Target, a cyanovirin-N domain-containing protein from Mortierellaceae: MAGNFTSSCRNMKLIDGHILYAECRDFQGEWFQSTLDLDEHLGNDNGVFRWYDKNFSHSAEDVRLVDGGTIAAKLRRWSDQQWESSSVSLNNMITNNDGRLEFSEF

Starting nanobody: QVQLVESGGGLVQPGGRLRLSCAASGFTFSIYGAQWYRQSPGTERELVAAISSTGSGTDYGDSVKGRFTISRDNAKTTVYLEMNSLKPEDTATYYCSAFIKKRDYWGRGTQVTVSS

Predicted starting complex, target first:
């Protein structure tokens, strides 16, 4: 099962609208700064966020974190070039692996 | 710099076919969707067809469904519009467009004229 990084990370923020930053606790209780580029794992599927895709930020506006774990944005649709408000929980796929943010492929 | 250059327009008889091309340069083509629009004098631009970045998704204006096919070749950085069963009503300037790095870009257009 994937994700659930927010249970063991703190001080979540977005850098440049697509890089997730957090302080993540390792198995020994030590905190490490970690980043993960969401553009490597998250895309824009006609106005809806899509995991296993890339580069969502290239067609997004008003990108923000909500409650430290949900990404929200206006995403441009390719079908009619209109904007759609969309969100997705990063806990669906982002995990803390011993102090490091990782995309969960398992 | 972003460029979109349309070609393949011309004069064709009703019932004929044409294939338009839109050559793209100056950006990472494969990560953006693209659209074809058309415009006759005195009218607003009308969406004709749209395609997703991978080509897996397409959409069409009602007046061209079943007659036009949009496609793309990401290796050649080109979008195509295959137009079949052309009607005089399809006469227009056809424009390629894309939304690239938060800006709308348009080609200069290619004229399609369907006349006896």
């Amino acid at each position: 099962m994937a994700g659930n990084f927010t249970s063991s990370c703190r001080n979540m923020k977005l850098i440049d609208g697509h890089i997730l930053y957090a302080e993540c606790r390792d198995f020994q209780g030590e905190w490490f700064q970690s980043t993960l580029d969401l553009d490597e794992h998250l895309g824009n599927d006609n106005g809806v966020f899509r995991w296993y895709d890339k580069n969502f930020s290239h067609s997004a506006e008003d990108v923000r974190l909500v409650d430290g774990g949900t990404i929200a944005a206006k995403l441009r649709r390719w079908s009619d070039q209109q904007w759609e408000s969309s969100s997705v929980s990063l806990n669906n796929m982002i995990t803390n692996n011993d102090g490091r943010l990782e995309f969960s492929e398992f | 710099q972003v460029q979109l250059v349309e070609s393949g327009g011309g004069l064709v008889q009703p019932g004929g076919r044409l294939r338009l091309s839109c050559a793209a340069s100056g950006f990472t083509f494969s990560i953006y969707g693209a659209q074809w629009y058309r415009q006759s004098p005195g009218t607003e631009r009308e969406l004709v067809a749209a395609i997703s970045s991978t080509g897996s998704g397409t959409d069409y204006g009602d007046s061209v469904k079943g007659r036009f096919t949009i496609s793309r070749d990401n290796a050649k950085t080109t979008v195509y519009l295959e137009m079949n069963s052309l009607k005089p009503e399809d006469t227009a300037t056809y424009y390629c467009s894309a939304f690239i790095k938060k800006r709308d870009y348009w080609g200069r257009g290619t004229q399609v004229t369907v006349s006896s």

The site includes the target's helical Ser57, His58 and Ser59, its strand residues Arg76, Gln81 and Trp83, and a loop carrying Trp78 and Ser79. Numbering is sequential along each chain and follows no antibody scheme. All structures and binding outcomes here come from computation, not experiment. Each trial modifies the reference, meaning the best design so far.

## Trial 1

Q: The binder's Gly57, in CDR2, grazes the target's Trp78. Is p.Gly57Glu tolerated without loss of predicted affinity?

A: No, predicted affinity drops, and the complex cannot be modelled reliably. A charged side chain may fit poorly beside the indole ring, or the loop may need glycine's flexibility.

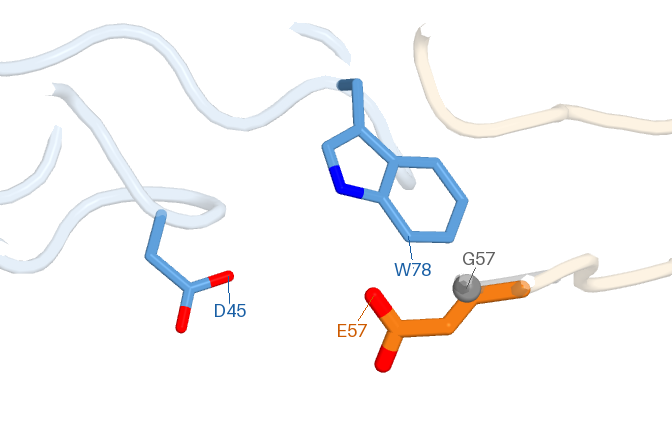
The p.Gly57Glu substitution near Asp45 and Trp78, with the old side chain gray, the new one orange and target residues blue. Throughout, dashed lines are the polar contacts of just the one model drawn; the discussion ignores those that don't recur across predictions.

## Trial 2

Q: The binder's Phe99, in CDR3, rests against the target's Ser59, Arg76 and Trp83. Does modelled binding get worse or better with p.Phe99Thr?

A: Worse, most likely, and no dependable pose emerges. Threonine is probably too small to cover the surface that the aromatic ring spans.

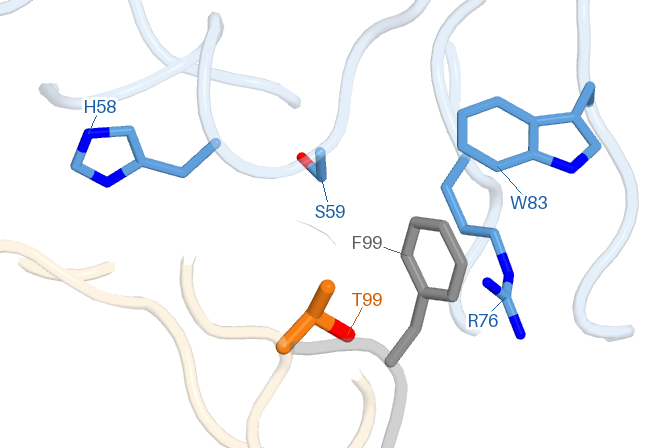
The p.Phe99Thr substitution with the target's His58, Ser59, Arg76 and Trp83.

## Trial 3

Q: Ala98, in CDR3, only brushes the target's Gln81. Does p.Ala98Leu improve predicted binding?

A: No, it is predicted to bind worse, with an uncertain placement on the target. Leucine may crowd the base of the loop.

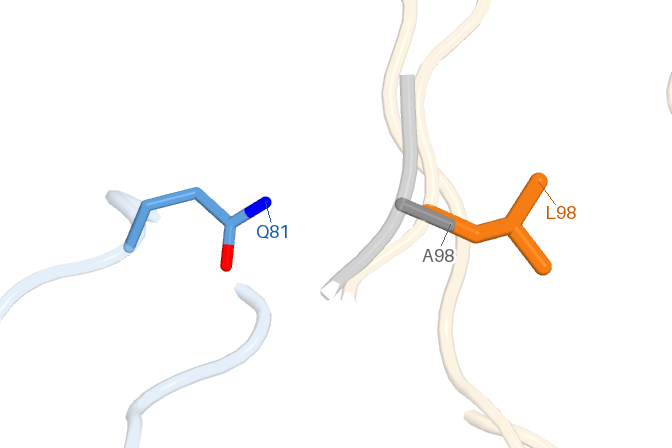
The p.Ala98Leu substitution with the target's Gln81.

## Trial 4

Q: Gln35, in CDR1, lies against the target's Gln81 and hydrogen-bonds to both it and the Trp78 backbone. Ser52, in CDR2, contacts Trp78. Is p.Gln35Phe/p.Ser52Gly predicted to be a stronger binder than the reference, or a weaker one?

A: A weaker one, without a trustworthy pose. Phenylalanine cannot make glutamine's hydrogen bonds, and glycine offers Trp78 no side chain. Either could be responsible.

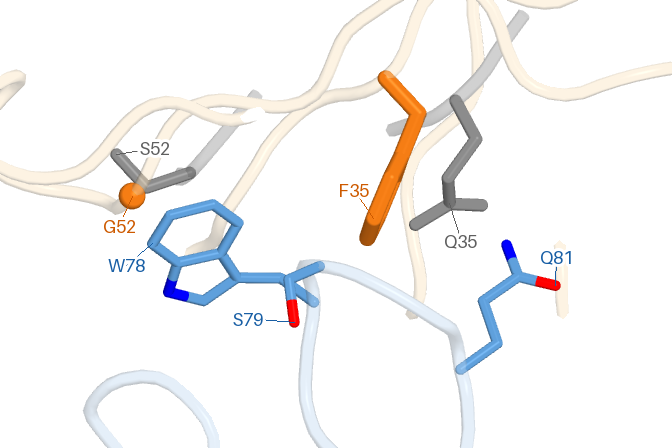
The p.Gln35Phe/p.Ser52Gly substitutions with the target's Trp78, Ser79 and Gln81.

## Trial 5

Q: In CDR3, Ser97 hydrogen-bonds to the target's Gln81, which Ala98 brushes. Is predicted affinity preserved with p.Ser97Tyr/p.Ala98Gly?

A: No, it falls, and the binding geometry is unresolved. Tyrosine may be too bulky here, or glycine may loosen the loop. The starting design remains the reference.

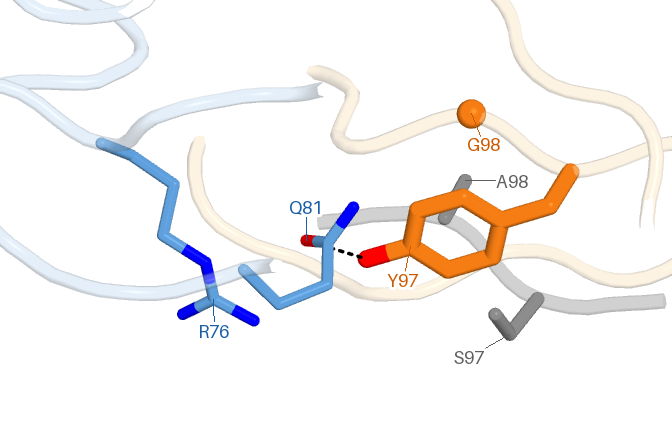
The p.Ser97Tyr/p.Ala98Gly substitutions with the target's Arg76 and Gln81.

## Trial 6

Q: Lys101, in CDR3, makes only glancing contact with the target's His58. Can you tell whether predicted binding gets worse or better with p.Lys101Ile?

A: Much better, most likely, and this becomes the reference. Ile101 now sits against His58, although the binder's Tyr32 stops packing there. A compact, nonpolar side chain probably covers the imidazole ring better than a flexible, charged one.

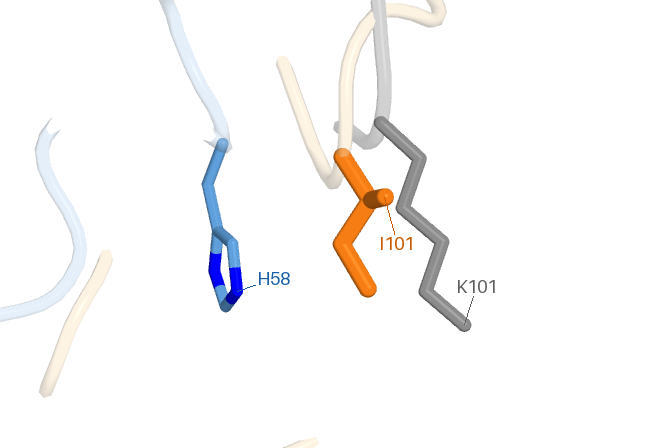
The p.Lys101Ile substitution with the target's His58.

## Trial 7

Q: Thr58, in the binder's CDR2, skims the target's Trp78. Does p.Thr58Ser make the binder grip better in the model?

A: No, predicted binding stays about the same, so the reference keeps threonine. Serine skims Trp78 too, suggesting that the missing methyl group contributes little.

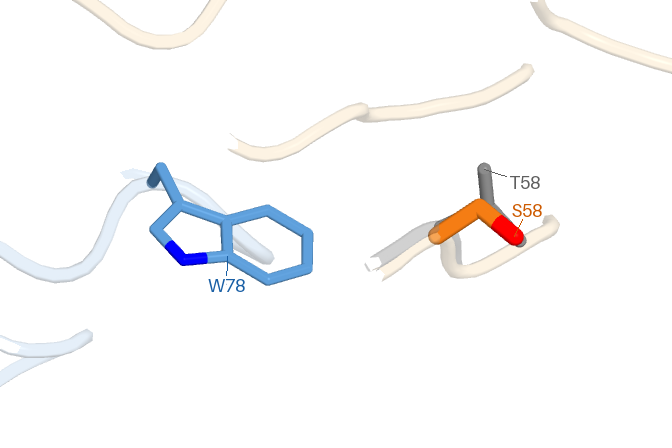
The p.Thr58Ser substitution with the target's Trp78.

## Trial 8

Q: Gly33, in CDR1, hardly reaches the target's Trp78, while Lys102, in CDR3, shares a backbone-to-backbone hydrogen bond with the target's His58. Which better describes p.Gly33Pro/p.Lys102Arg in the model, stronger or weaker?

A: A stronger predicted binder, and both substitutions are carried forward. Pro33 packs against Trp78. Arg102 keeps the backbone bond and adds a hydrogen bond to the backbone of the target's Ser57. The binder's Tyr32 regains its packing on His58, while Gln35 loses its bond to Trp78. Proline's ring and arginine's extra bond are both plausible contributors, but their effects cannot be separated.

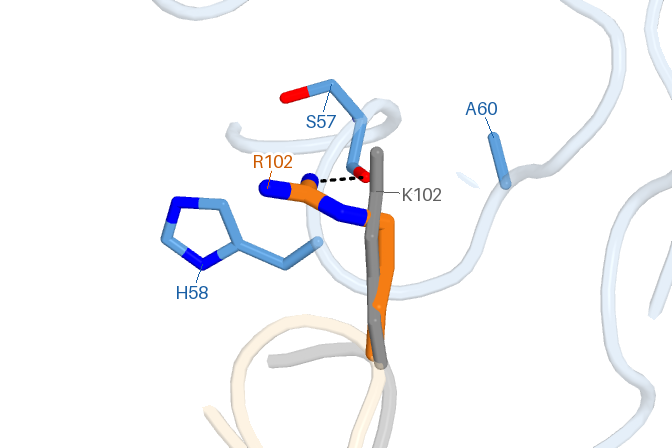
The p.Lys102Arg substitution with the target's Ser57, His58 and Ala60.

## Trial 9

Q: Ile101 leans on the target's His58, and Arg102 bonds to the backbones of Ser57 and His58. Is p.Ile101Leu/p.Arg102Ile tolerated without loss of computed affinity?

A: No, the predicted loss is large, and no reliable pose is found. Isoleucine at 102 has no side-chain hydrogen-bond donor, and leucine branches farther from the backbone than Ile101 does. Either change might unsettle CDR3.

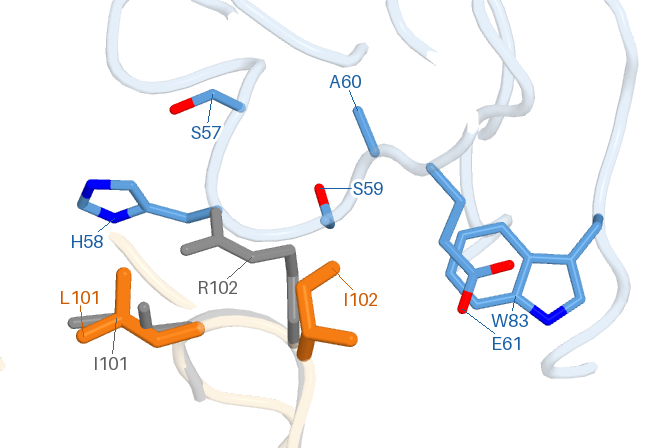
The p.Ile101Leu/p.Arg102Ile substitutions with the target's Ser57, His58, Ser59, Ala60, Glu61 and Trp83.

## Trial 10

Q: In CDR3, Ile101 covers the target's His58, and Asp104 forms a salt bridge with its Arg76. Does predicted binding get worse or better with p.Ile101Gly/p.Asp104Asn?

A: Much worse, most likely, and the model cannot settle on a complex. The pair removes both a nonpolar contact and the charge that complements Arg76, so the cost of each is unknown.

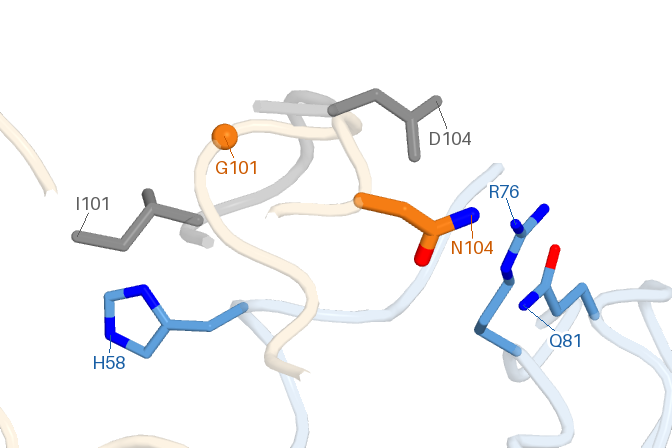
The p.Ile101Gly/p.Asp104Asn substitutions with the target's His58, Arg76 and Gln81.

## Trial 11

Q: The binder's Thr58 lightly touches the target's Trp78, and Ile101 rests on His58. Does p.Thr58Val/p.Ile101Gln raise predicted affinity?

A: No, it is expected to bind far worse. Val58 and Gln101 keep those contacts, but the binder's Tyr32 no longer packs against His58. A polar amide may be a poor replacement for isoleucine, although valine's role is not isolated.

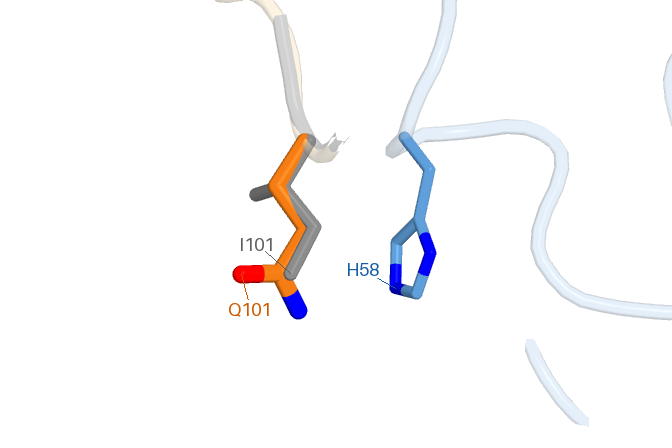
The p.Ile101Gln substitution with the target's His58.

## Trial 12

Q: Tyr32, in CDR1, both packs against and hydrogen-bonds to the target's His58. Is p.Tyr32Lys a stronger or a weaker binder in the model?

A: A far weaker one is predicted. Lys32 retains a hydrogen bond to His58 but not the packing. The binder's Tyr37 gains a bond to the target's Gln81, yet framework Leu47 loses contact with Asp80, and Arg102 loses its bond to Ser57. The aromatic ring probably helps seat the wider interface.

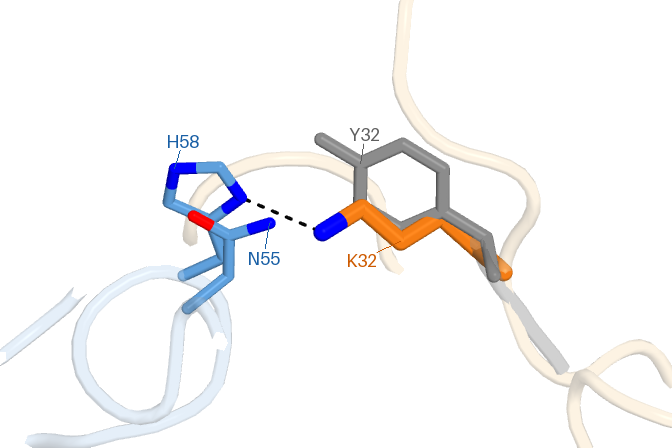
The p.Tyr32Lys substitution with the target's Asn55 and His58.

## Trial 13

Q: In CDR2, Ser52 lies against the target's Trp78, and Thr58 skims it. Does predicted affinity survive p.Ser52Asn/p.Thr58Ala?

A: Yes, it even improves, and both substitutions enter the reference. Asn52 still packs on Trp78, Ala58 still skims it, and the binder's Gln35 loses its hydrogen bond to the target's Gln81. These contacts do not explain the gain, and neither substitution can be credited alone.

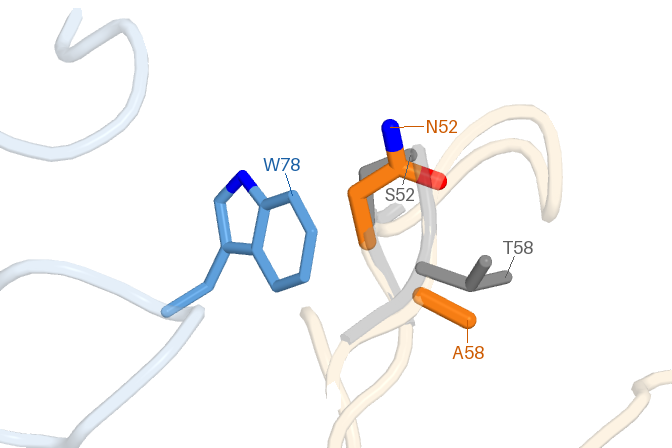
The p.Ser52Asn/p.Thr58Ala substitutions with the target's Trp78.

## Trial 14

Q: Ala34, in CDR1, has no lasting target contact, while Ile101 sits on the target's His58. Is binding expected to get worse or better with p.Ala34Met/p.Ile101Lys?

A: Much worse, most likely. Met34 makes no stable contact either, and Lys101 still lies against His58. Trial 6 makes the return to lysine the likelier cause, though methionine could also disturb the nanobody's own packing.

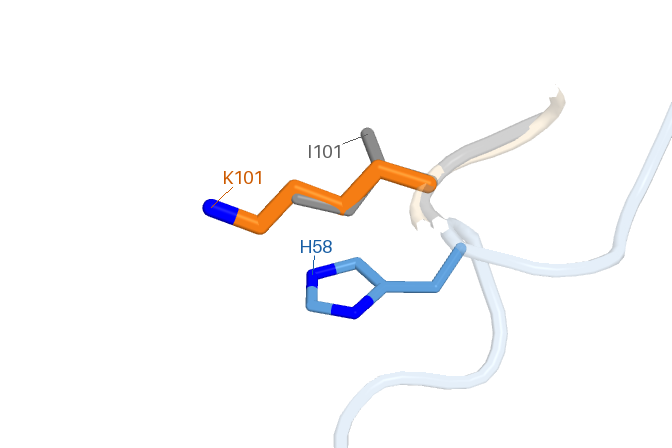
The p.Ile101Lys substitution with the target's His58.

## Trial 15

Q: The binder's Ser53, in CDR2, makes no consistent contact with the target. Does p.Ser53Lys strengthen modelled binding?

A: Yes, predicted binding goes up, and this becomes the reference. Lys53 forms a salt bridge with the target's Asp53. Its length and positive charge probably let it use an acidic loop residue beyond serine's reach.

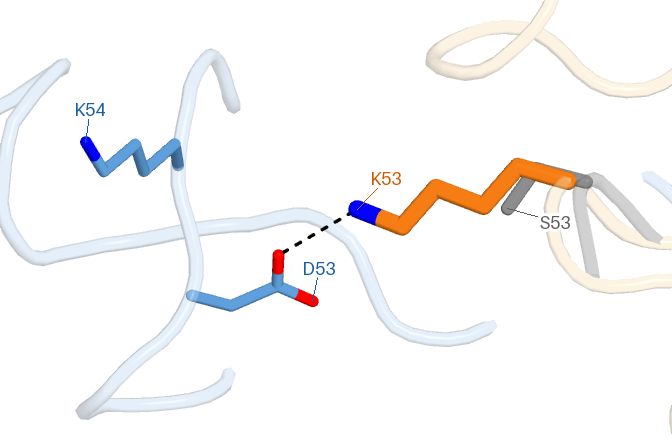
The p.Ser53Lys substitution with the target's Asp53 and Lys54.

## Trial 16

Q: Ile101 packs against the target's His58. Is p.Ile101Val predicted to be stronger than the reference, or weaker?

A: Neither; it is modelled as roughly equivalent, so isoleucine stays. Val101 keeps the His58 contact. Both residues are nonpolar and branch at the beta carbon, which may matter more than isoleucine's extra carbon.

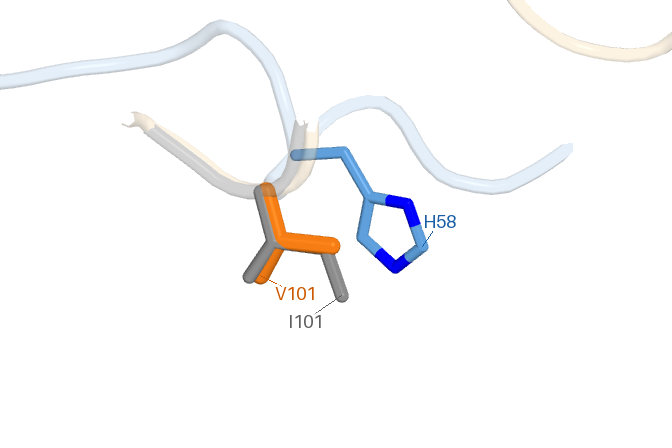
The p.Ile101Val substitution with the target's His58.

## The resulting design

The best design comes from trial 15 and carries p.Gly33Pro/p.Ser52Asn/p.Ser53Lys/p.Thr58Ala/p.Lys101Ile/p.Lys102Arg. It is predicted to bind far better than the starting nanobody, with a confidently modelled interface.

Final sequence: QVQLVESGGGLVQPGGRLRLSCAASGFTFSIYPAQWYRQSPGTERELVAAINKTGSGADYGDSVKGRFTISRDNAKTTVYLEMNSLKPEDTATYYCSAFIIRRDYWGRGTQVTVSS

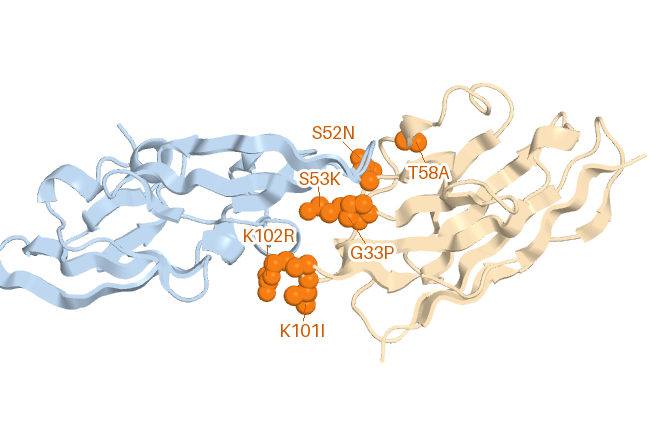
The final complex, with the target pale blue, the binder pale orange and side chains that differ from the start as orange spheres.

## What this target wants

Around the target's His58, the predictions favor an aromatic Tyr32 and a nonpolar, beta-branched Ile101 or Val101. Beside them, Arg102 bonds to the backbone of the target's helix. Phe99 supplies a broad ring across the target's Ser59, Arg76 and Trp83.

The target's Trp78 is met by the binder's compact Pro33, Ala50 and Asn52, though the gains involving Pro33, Asn52 and Arg102 all come from paired substitutions. The binder's Asp59, Leu47 and Gln35 pack against the target's Ser79, Asp80 and Gln81, respectively. The favored design also pairs opposite charges: binder Lys53 with target Asp53, and binder Asp104 with target Arg76.

In the binder, the predictions disfavor lysine at 32 or 101, glutamate at 57, leucine at 98 and threonine at 99. More tentatively, since these changes appear only in pairs, they argue against bulky aromatics at 35 or 97, glutamine or glycine at 101, and removing the charge at 102 or 104.